Engineer: The target is a DUF3168 domain-containing protein from Mycoplasmatota: MGTKERLTYVYGLLNQVLPGHVHYALYVTDNAEPPFIVYQELSKNPKIYADDSYLVKQVTIQITLVTKTKDTTIESSLEEVLQNAGIDFRMISEYSVIDTGIYRVYEIKMEEIKNEQ

The starting nanobody, numbered sequentially like the target, is: QVQLVESGGGSVQAGGSLRLSCAASGQIFSLAVMGWFRQAPGKEREGVAALIVGVGRRYYADSVKGRFTVSLDNAKNTVYLQMNSLKPEDTALYYCAAPGFSSSITFSEESFSYWGQGTQVTVSA

Folding the sequences together gives this model.
């Protein structure tokens, strides 16, 4: 699964949580109203090698859920969608910004198999 | 650990423009907010602008609204402060800053734990 296919797949998963409110990281949201989700691919690193070349890369994607107030229903929905898709995830940060909202940040790990492109 | 390094300061005549850069190293994507602060001689450090990194939302002090713009270049891990229509009152040492982990962030100095060393901006009449 290449980069475009992977990002489209992740969009589709996140869009189940907040239909129409999912954006990739180049999005500037000065006037966007929570709730919304932003995601971005951070890195792609070799993980498994054979004969001095890689067979598997690990891809890291950051997902940020933004809500006006703490919303455990949306959080659970997001986590369930990731879990049901078999995606490794962890919540790495949660903070509030006064007068703007709650920012809950996840990191997910996915794999890319080289010879299956 | 995050290191922040400011650059782009200098001397300019009133009405001029400068662009400040804040290069961040370490775990930039774990930063919630990148802030710009300034301190004139003999005065308290004050907030100027801030960017909520992951989503691109921006904040400005009233004294700089419409004149200053904050932006992000993800590829370079760099936040910019574009300063237009500069006034002598804008003369100060400019710092970029980021919060540590906190359950609540305001756009005031106490929310910020990581600071650069500053870059001087001098605006002559």
């Amino acid at each position: 699964m290449g980069t475009k296919e992977r990002l489209t797949y992740v969009y589709g998963l996140l869009n189940q949580v907040l239909p129409g409110h999912v954006h990739y990281a180049l999005y500037v949201t000065d006037n966007a109203e929570p709730p919304f989700i932003v995601y971005q691919e951070l890195s792609k690193n070799p993980k498994i090698y054979a004969d001095d070349s890689y067979l598997v890369k690990q891809v890291t994607i950051q997902i940020t859920l933004v809500t006006k107030t703490k919303d455990t229903t949306i959080e659970s929905s997001l986590e369930e969608v990731l879990q049901n898709a078999g995606i490794d995830f962890r919540m790495i940060s949660e903070y509030s910004v006064i007068d703007t909202g709650i920012y809950r940040v996840y990191e997910i790990k996915m794999e890319e198999i080289k010879n299956e492109q | 650990q995050v290191q922040l390094v400011e650059s782009g300061g200098g001397s300019v005549q009133a009405g001029g423009s400068l662009r400040l850069s804040c290069a961040a190293s370490g775990q930039i994507f774990s930063l919630a907010v990148m802030g710009w602060f300034r301190q004139a001689p003999g005065k308290e450090r004050e907030g100027v602008a801030a960017l909520i990194v992951g989503v691109g939302r921006r904040y400005y002090a009233d004294s700089v609204k419409g004149r200053f713009t904050v932006s992000l270049d993800n590829a370079k891990n760099t936040v910019y402060l574009q300063m237009n229509s500069l006034k002598p009152e804008d003369t100060a040492l400019y710092y970029c800053a980021a919060p540590g982990f906190s359950s609540s962030i305001t756009f005031s100095e106490e929310s910020f734990s990581y600071w650069g060393q500053g870059t001087q901006v001098t605006v002559s009449a």

Analyst: All structures and binding effects here are computed predictions, not experimental measurements.

Engineer: What does I52F do in the binder's CDR2?

Analyst: Predicted binding is greatly reduced. Isoleucine rests against the target's Y103, whereas the phenylalanine variant cannot be placed reliably. The ring may be too bulky for that space.

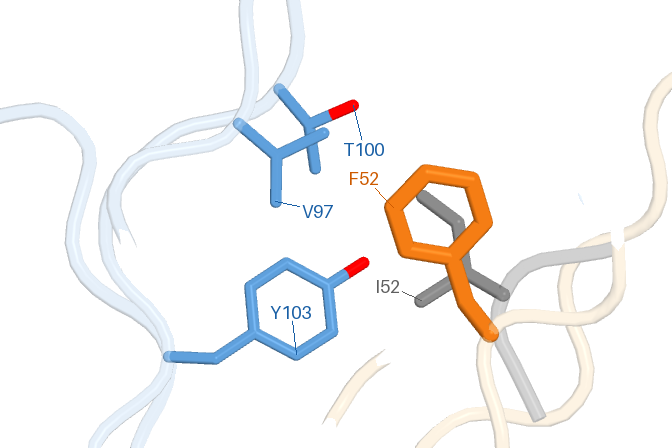
I52F beside target V97, T100 and Y103, with the old side chain gray, the new one orange and target residues blue. Each close-up shows one of several predicted models, with close polar atoms joined by dashes; a bond that most other predictions lack is treated as absent in the text.

Engineer: And R57K, in the same loop?

Analyst: Predicted binding is essentially unchanged. Arginine hydrogen-bonds to the backbone of target A32, while lysine only brushes target T29, D30, T100 and Y103. Another long, positive side chain seems adequate, but the starting sequence remains the working design.

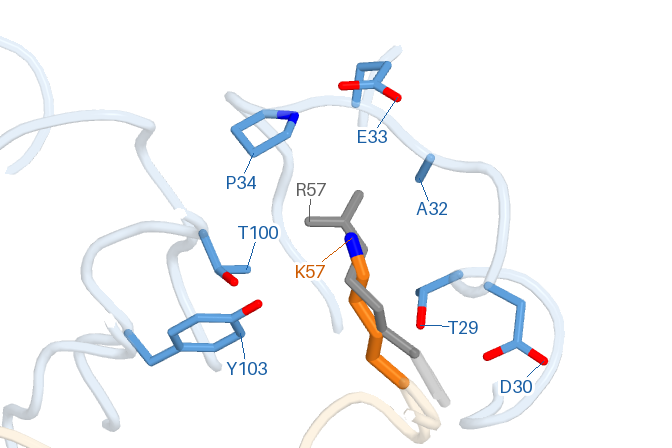
R57K with target residues including T29, D30, A32 and Y103.

Engineer: What about R58S next door?

Analyst: Predicted affinity holds about level, so arginine stays. Serine gives up a salt bridge and a backbone hydrogen bond with target D30. Binder Y59 gains contact with target T100, which may compensate.

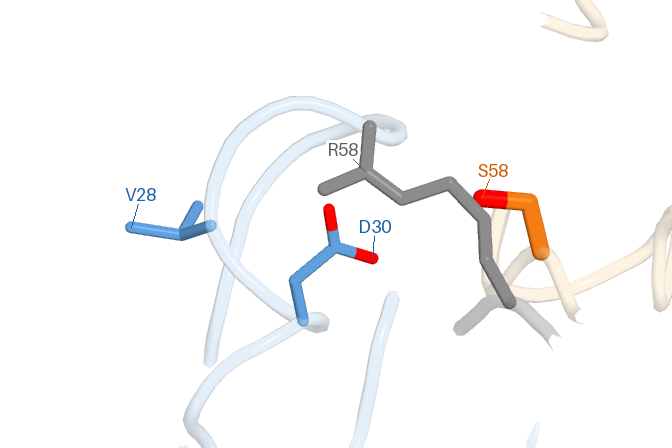
R58S with target V28 and D30.

Engineer: How does a round pairing F29S in CDR1 with S104E in CDR3 fare?

Analyst: The modelled interface improves, and both enter the working design. Binder residue 29 still lies against target L42. E104 grazes target S96, as serine does, and now also I98, while binder R57 gains packing against target F36. Neither change is tested alone, so neither can take the credit.

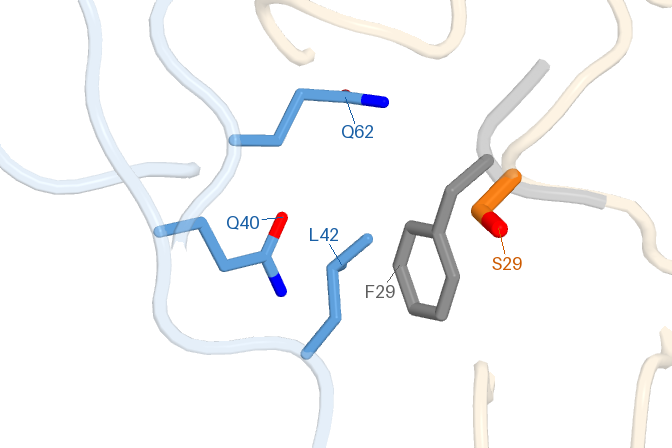
F29S with target Q40, L42 and Q62.

Engineer: Suppose the reversal E104S comes together with I105G?

Analyst: Predicted affinity falls sharply, and the pair is dropped. Binder I105 sits against target Y95 and V97 and makes backbone hydrogen bonds with target S96 and I98. The variant has no dependable bound arrangement. Glycine plausibly removes packing and loosens the backbone, though this round cannot separate the two changes.

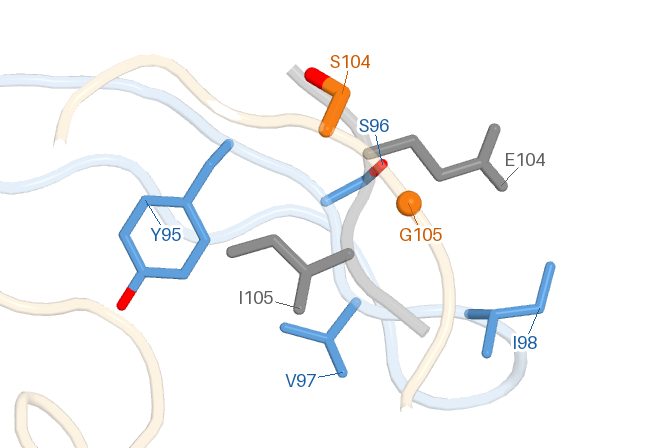
I105G and E104S laid onto the earlier design's pose, with target Y95, S96, V97 and I98.

Engineer: Back in CDR2, what happens with R58N?

Analyst: It is computed to be strongly unfavorable. Asparagine loses the salt bridge and backbone hydrogen bond to target D30. Yet serine loses those too without a clear penalty, so that loss alone does not explain the result. The working design also differs between the two rounds, which may matter.

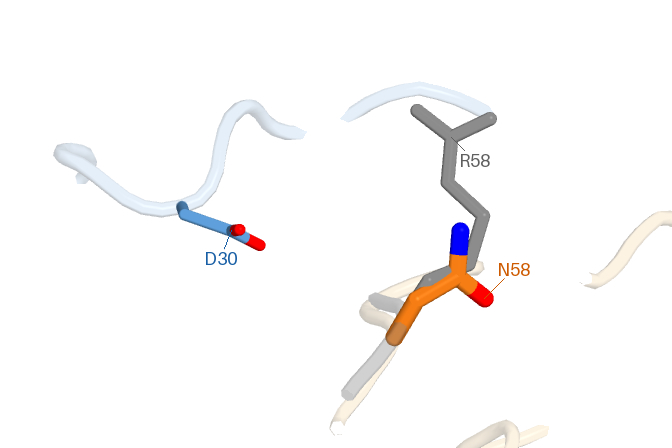
R58N with target D30.

Engineer: And A32Y in the binder's CDR1?

Analyst: The modelled interface deteriorates, so alanine stays. Both side chains contact target Y95, but binder R57 loses a hydrogen bond to the backbone of target T29. The larger ring may shift how the nanobody sits.

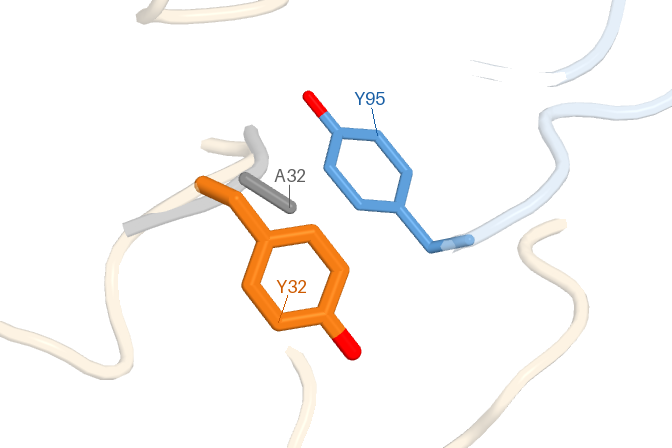
Binder A32Y with target Y95.

Engineer: What does I105N do by itself?

Analyst: Predicted binding is greatly reduced. Isoleucine's packing and backbone pairing along target residues 95 to 98 give way to a complex too uncertain to interpret. Asparagine is similar in size but polar, which suggests that the surface of target Y95 and V97 needs a hydrophobic partner.

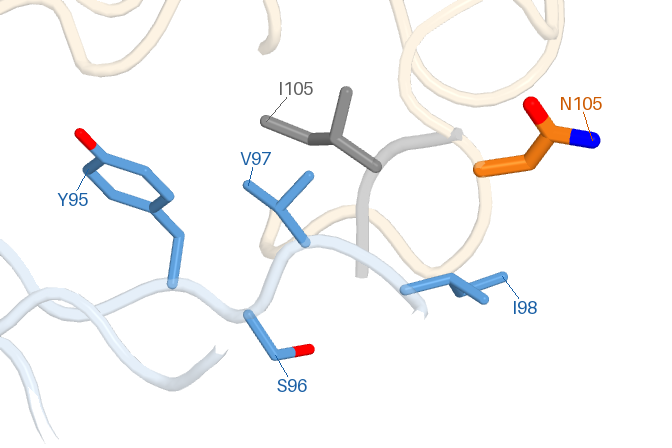
I105N with target Y95, S96, V97 and I98.

Engineer: How about R57V?

Analyst: Predicted affinity falls steeply. In the working design, arginine hydrogen-bonds to the backbone of target T29 and A32 and leans on target D30 and F36. With valine, no trustworthy placement emerges. Since lysine is tolerated in an earlier round, length, positive charge or both probably matter here.

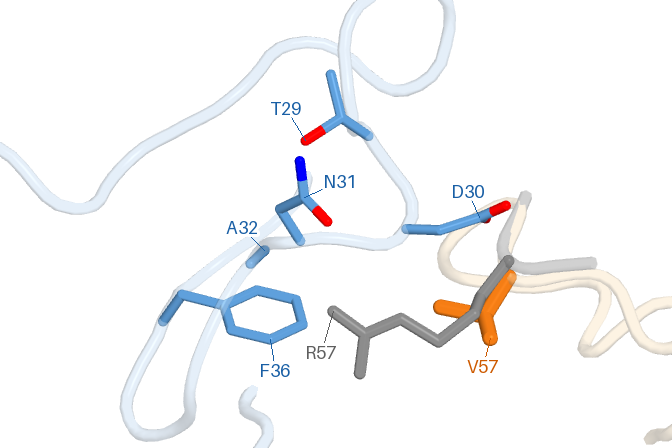
R57V with target T29, D30, N31, A32 and F36.

Engineer: What comes of F101P in CDR3?

Analyst: It is computed to be favorable and is carried forward. Neither residue keeps steady contact with the target, so the effect looks indirect, perhaps through proline restricting the loop's shape. Elsewhere, binder R58 and L72 gain contact with target Y27 and L26 respectively, while R58 loses its backbone hydrogen bond to target D30.

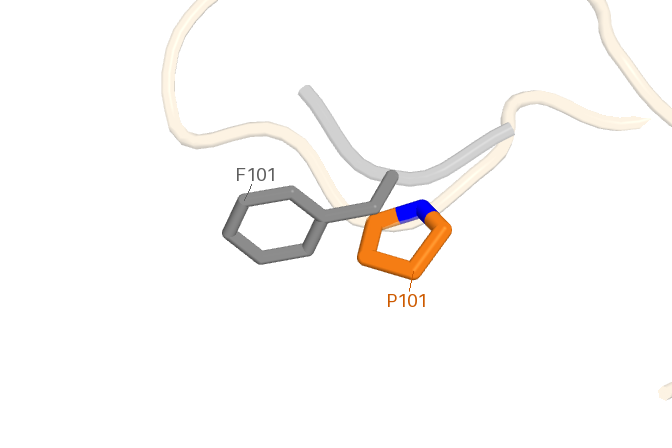
F101P, with no target residue near enough to be drawn.

Engineer: And G56N in CDR2?

Analyst: Predicted affinity rises, and N56 joins the working design. Glycine only skims target L26. Asparagine hydrogen-bonds to the backbone of target A25 and L26, nestles against Y27 and V28, and pairs its own backbone with that of T29. Its amide seems well suited to the exposed backbone of this target loop.

Nearby, binder R58 regains its backbone bond to target D30 and trades packing against target Y27 for V28. Contacts of binder V55 with target F36 and binder L72 with target L26 are lost.

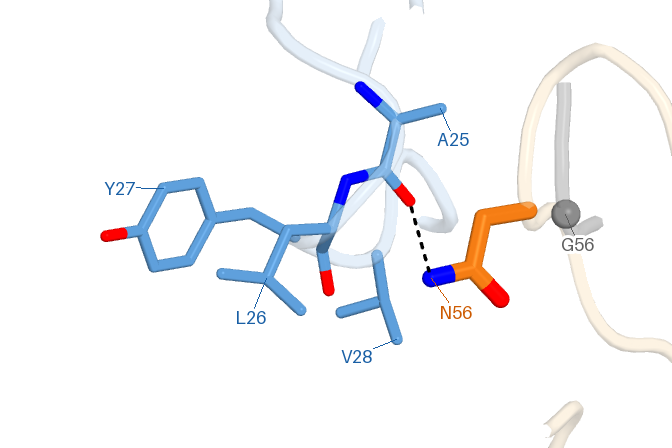
G56N with target A25, L26, Y27 and V28.

Engineer: What if N56I follows?

Analyst: Predicted binding is reduced, so asparagine is retained. Isoleucine rests against target A25 but makes none of those hydrogen bonds. That suggests the position rewards polar bonding more than simply filling space.

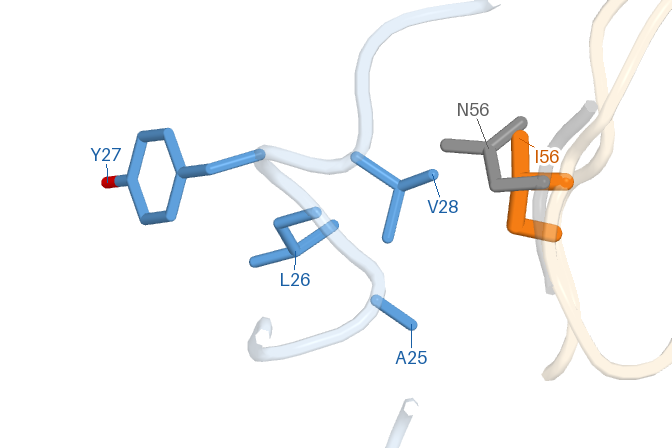
N56I with target A25, L26, Y27 and V28.

Engineer: How does G54A, in the same loop, compare?

Analyst: Predicted binding is about the same, and the change is not kept. Glycine lightly touches target A25, V38, Q62 and T64, while alanine settles against T64, and binder I52 gains contact with target T100. However, binder N56 loses packing with target Y27, and binder R57 its bond to the backbone of target T29. The gains and losses may cancel.

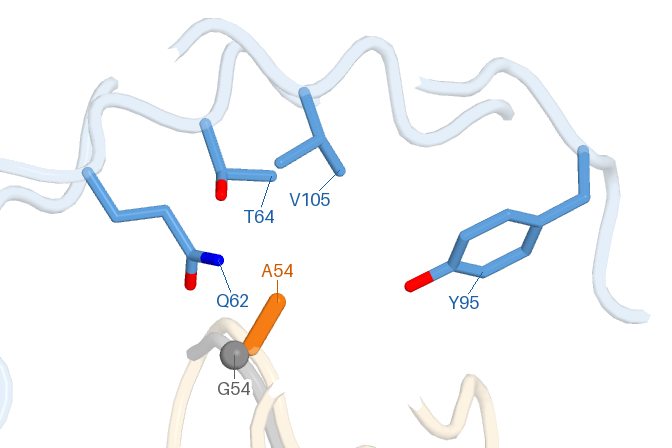
G54A with target Q62, T64, Y95 and V105.

Engineer: And S102A in CDR3?

Analyst: It is computed to be roughly neutral, so serine stays. Either residue makes only glancing contact with target Y95, so the hydroxyl appears to contribute little.

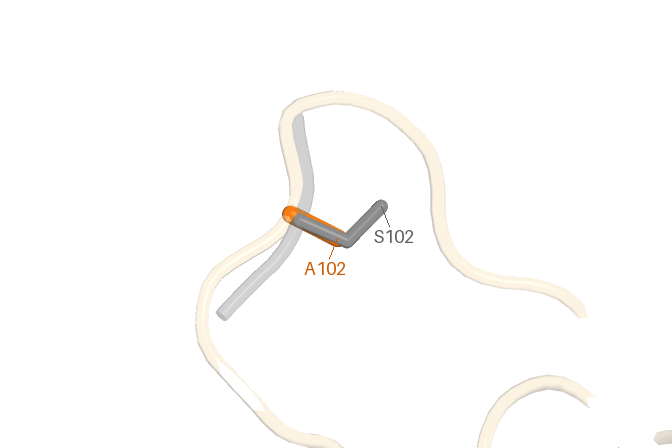
S102A, with no target residue close enough to be shown.

Engineer: What does Y59E do in CDR2?

Analyst: The modelled interface deteriorates. Tyrosine lies against target T100, which glutamate scarcely reaches. Binder R57 also loses its hydrogen bonds to the backbone of target T29 and D30, and its packing against D30. New contacts from binder I52 to target T100 and binder F107 to target I98 apparently fall short of compensating. The missing ring or the added negative charge could be responsible.

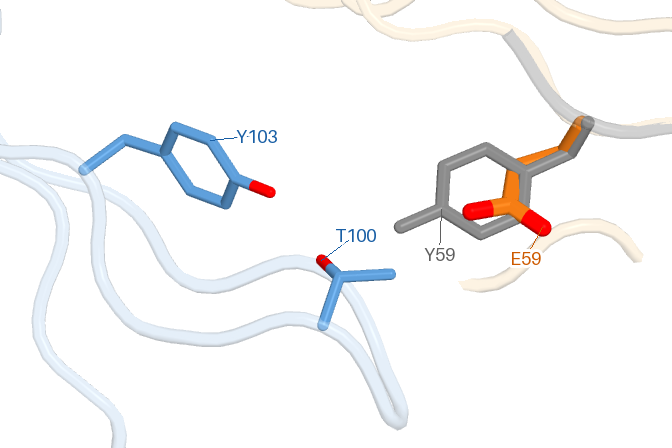
Y59E with target T100 and Y103.

Engineer: Which design is best overall?

Analyst: The one carrying F29S, G56N, F101P and S104E, whose predicted binding is greatly improved over the start, with a confidently modelled interface: QVQLVESGGGSVQAGGSLRLSCAASGQISSLAVMGWFRQAPGKEREGVAALIVGVNRRYYADSVKGRFTVSLDNAKNTVYLQMNSLKPEDTALYYCAAPGPSSEITFSEESFSYWGQGTQVTVSA

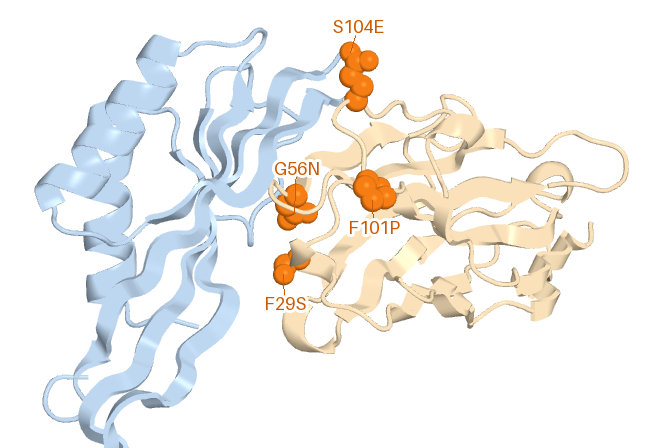
The whole final complex, with the target pale blue, the binder pale orange and side chains that differ from the start as orange spheres.

Engineer: So what does this target want from a binder?

Analyst: The predictions favor two gripping regions. In the first, CDR2 follows the target loop from A25 to A32, bonding largely to its backbone. That favors asparagine at binder position 56 and a long, positive side chain at 57. Arginine at 58 pairs with target D30 and is the safer choice, although serine is tolerated in the starting design. Alongside, the binder's aliphatic I52 and V55 cover target Y103, and its aromatic Y59 meets target T100.

In the second, CDR3 runs along target residues 95 to 98. Binder S103 and I105 supply backbone pairing, with a hydrophobic side chain preferred at 105, while T106 and F107 add packing. Proline at binder position 101 is favored, as are S29 and E104 taken together.

The predictions argue against aromatic bulk at binder positions 32 and 52, isoleucine at 56, valine at 57, asparagine at 58, glutamate at 59, and removing the hydrophobic side chain at 105.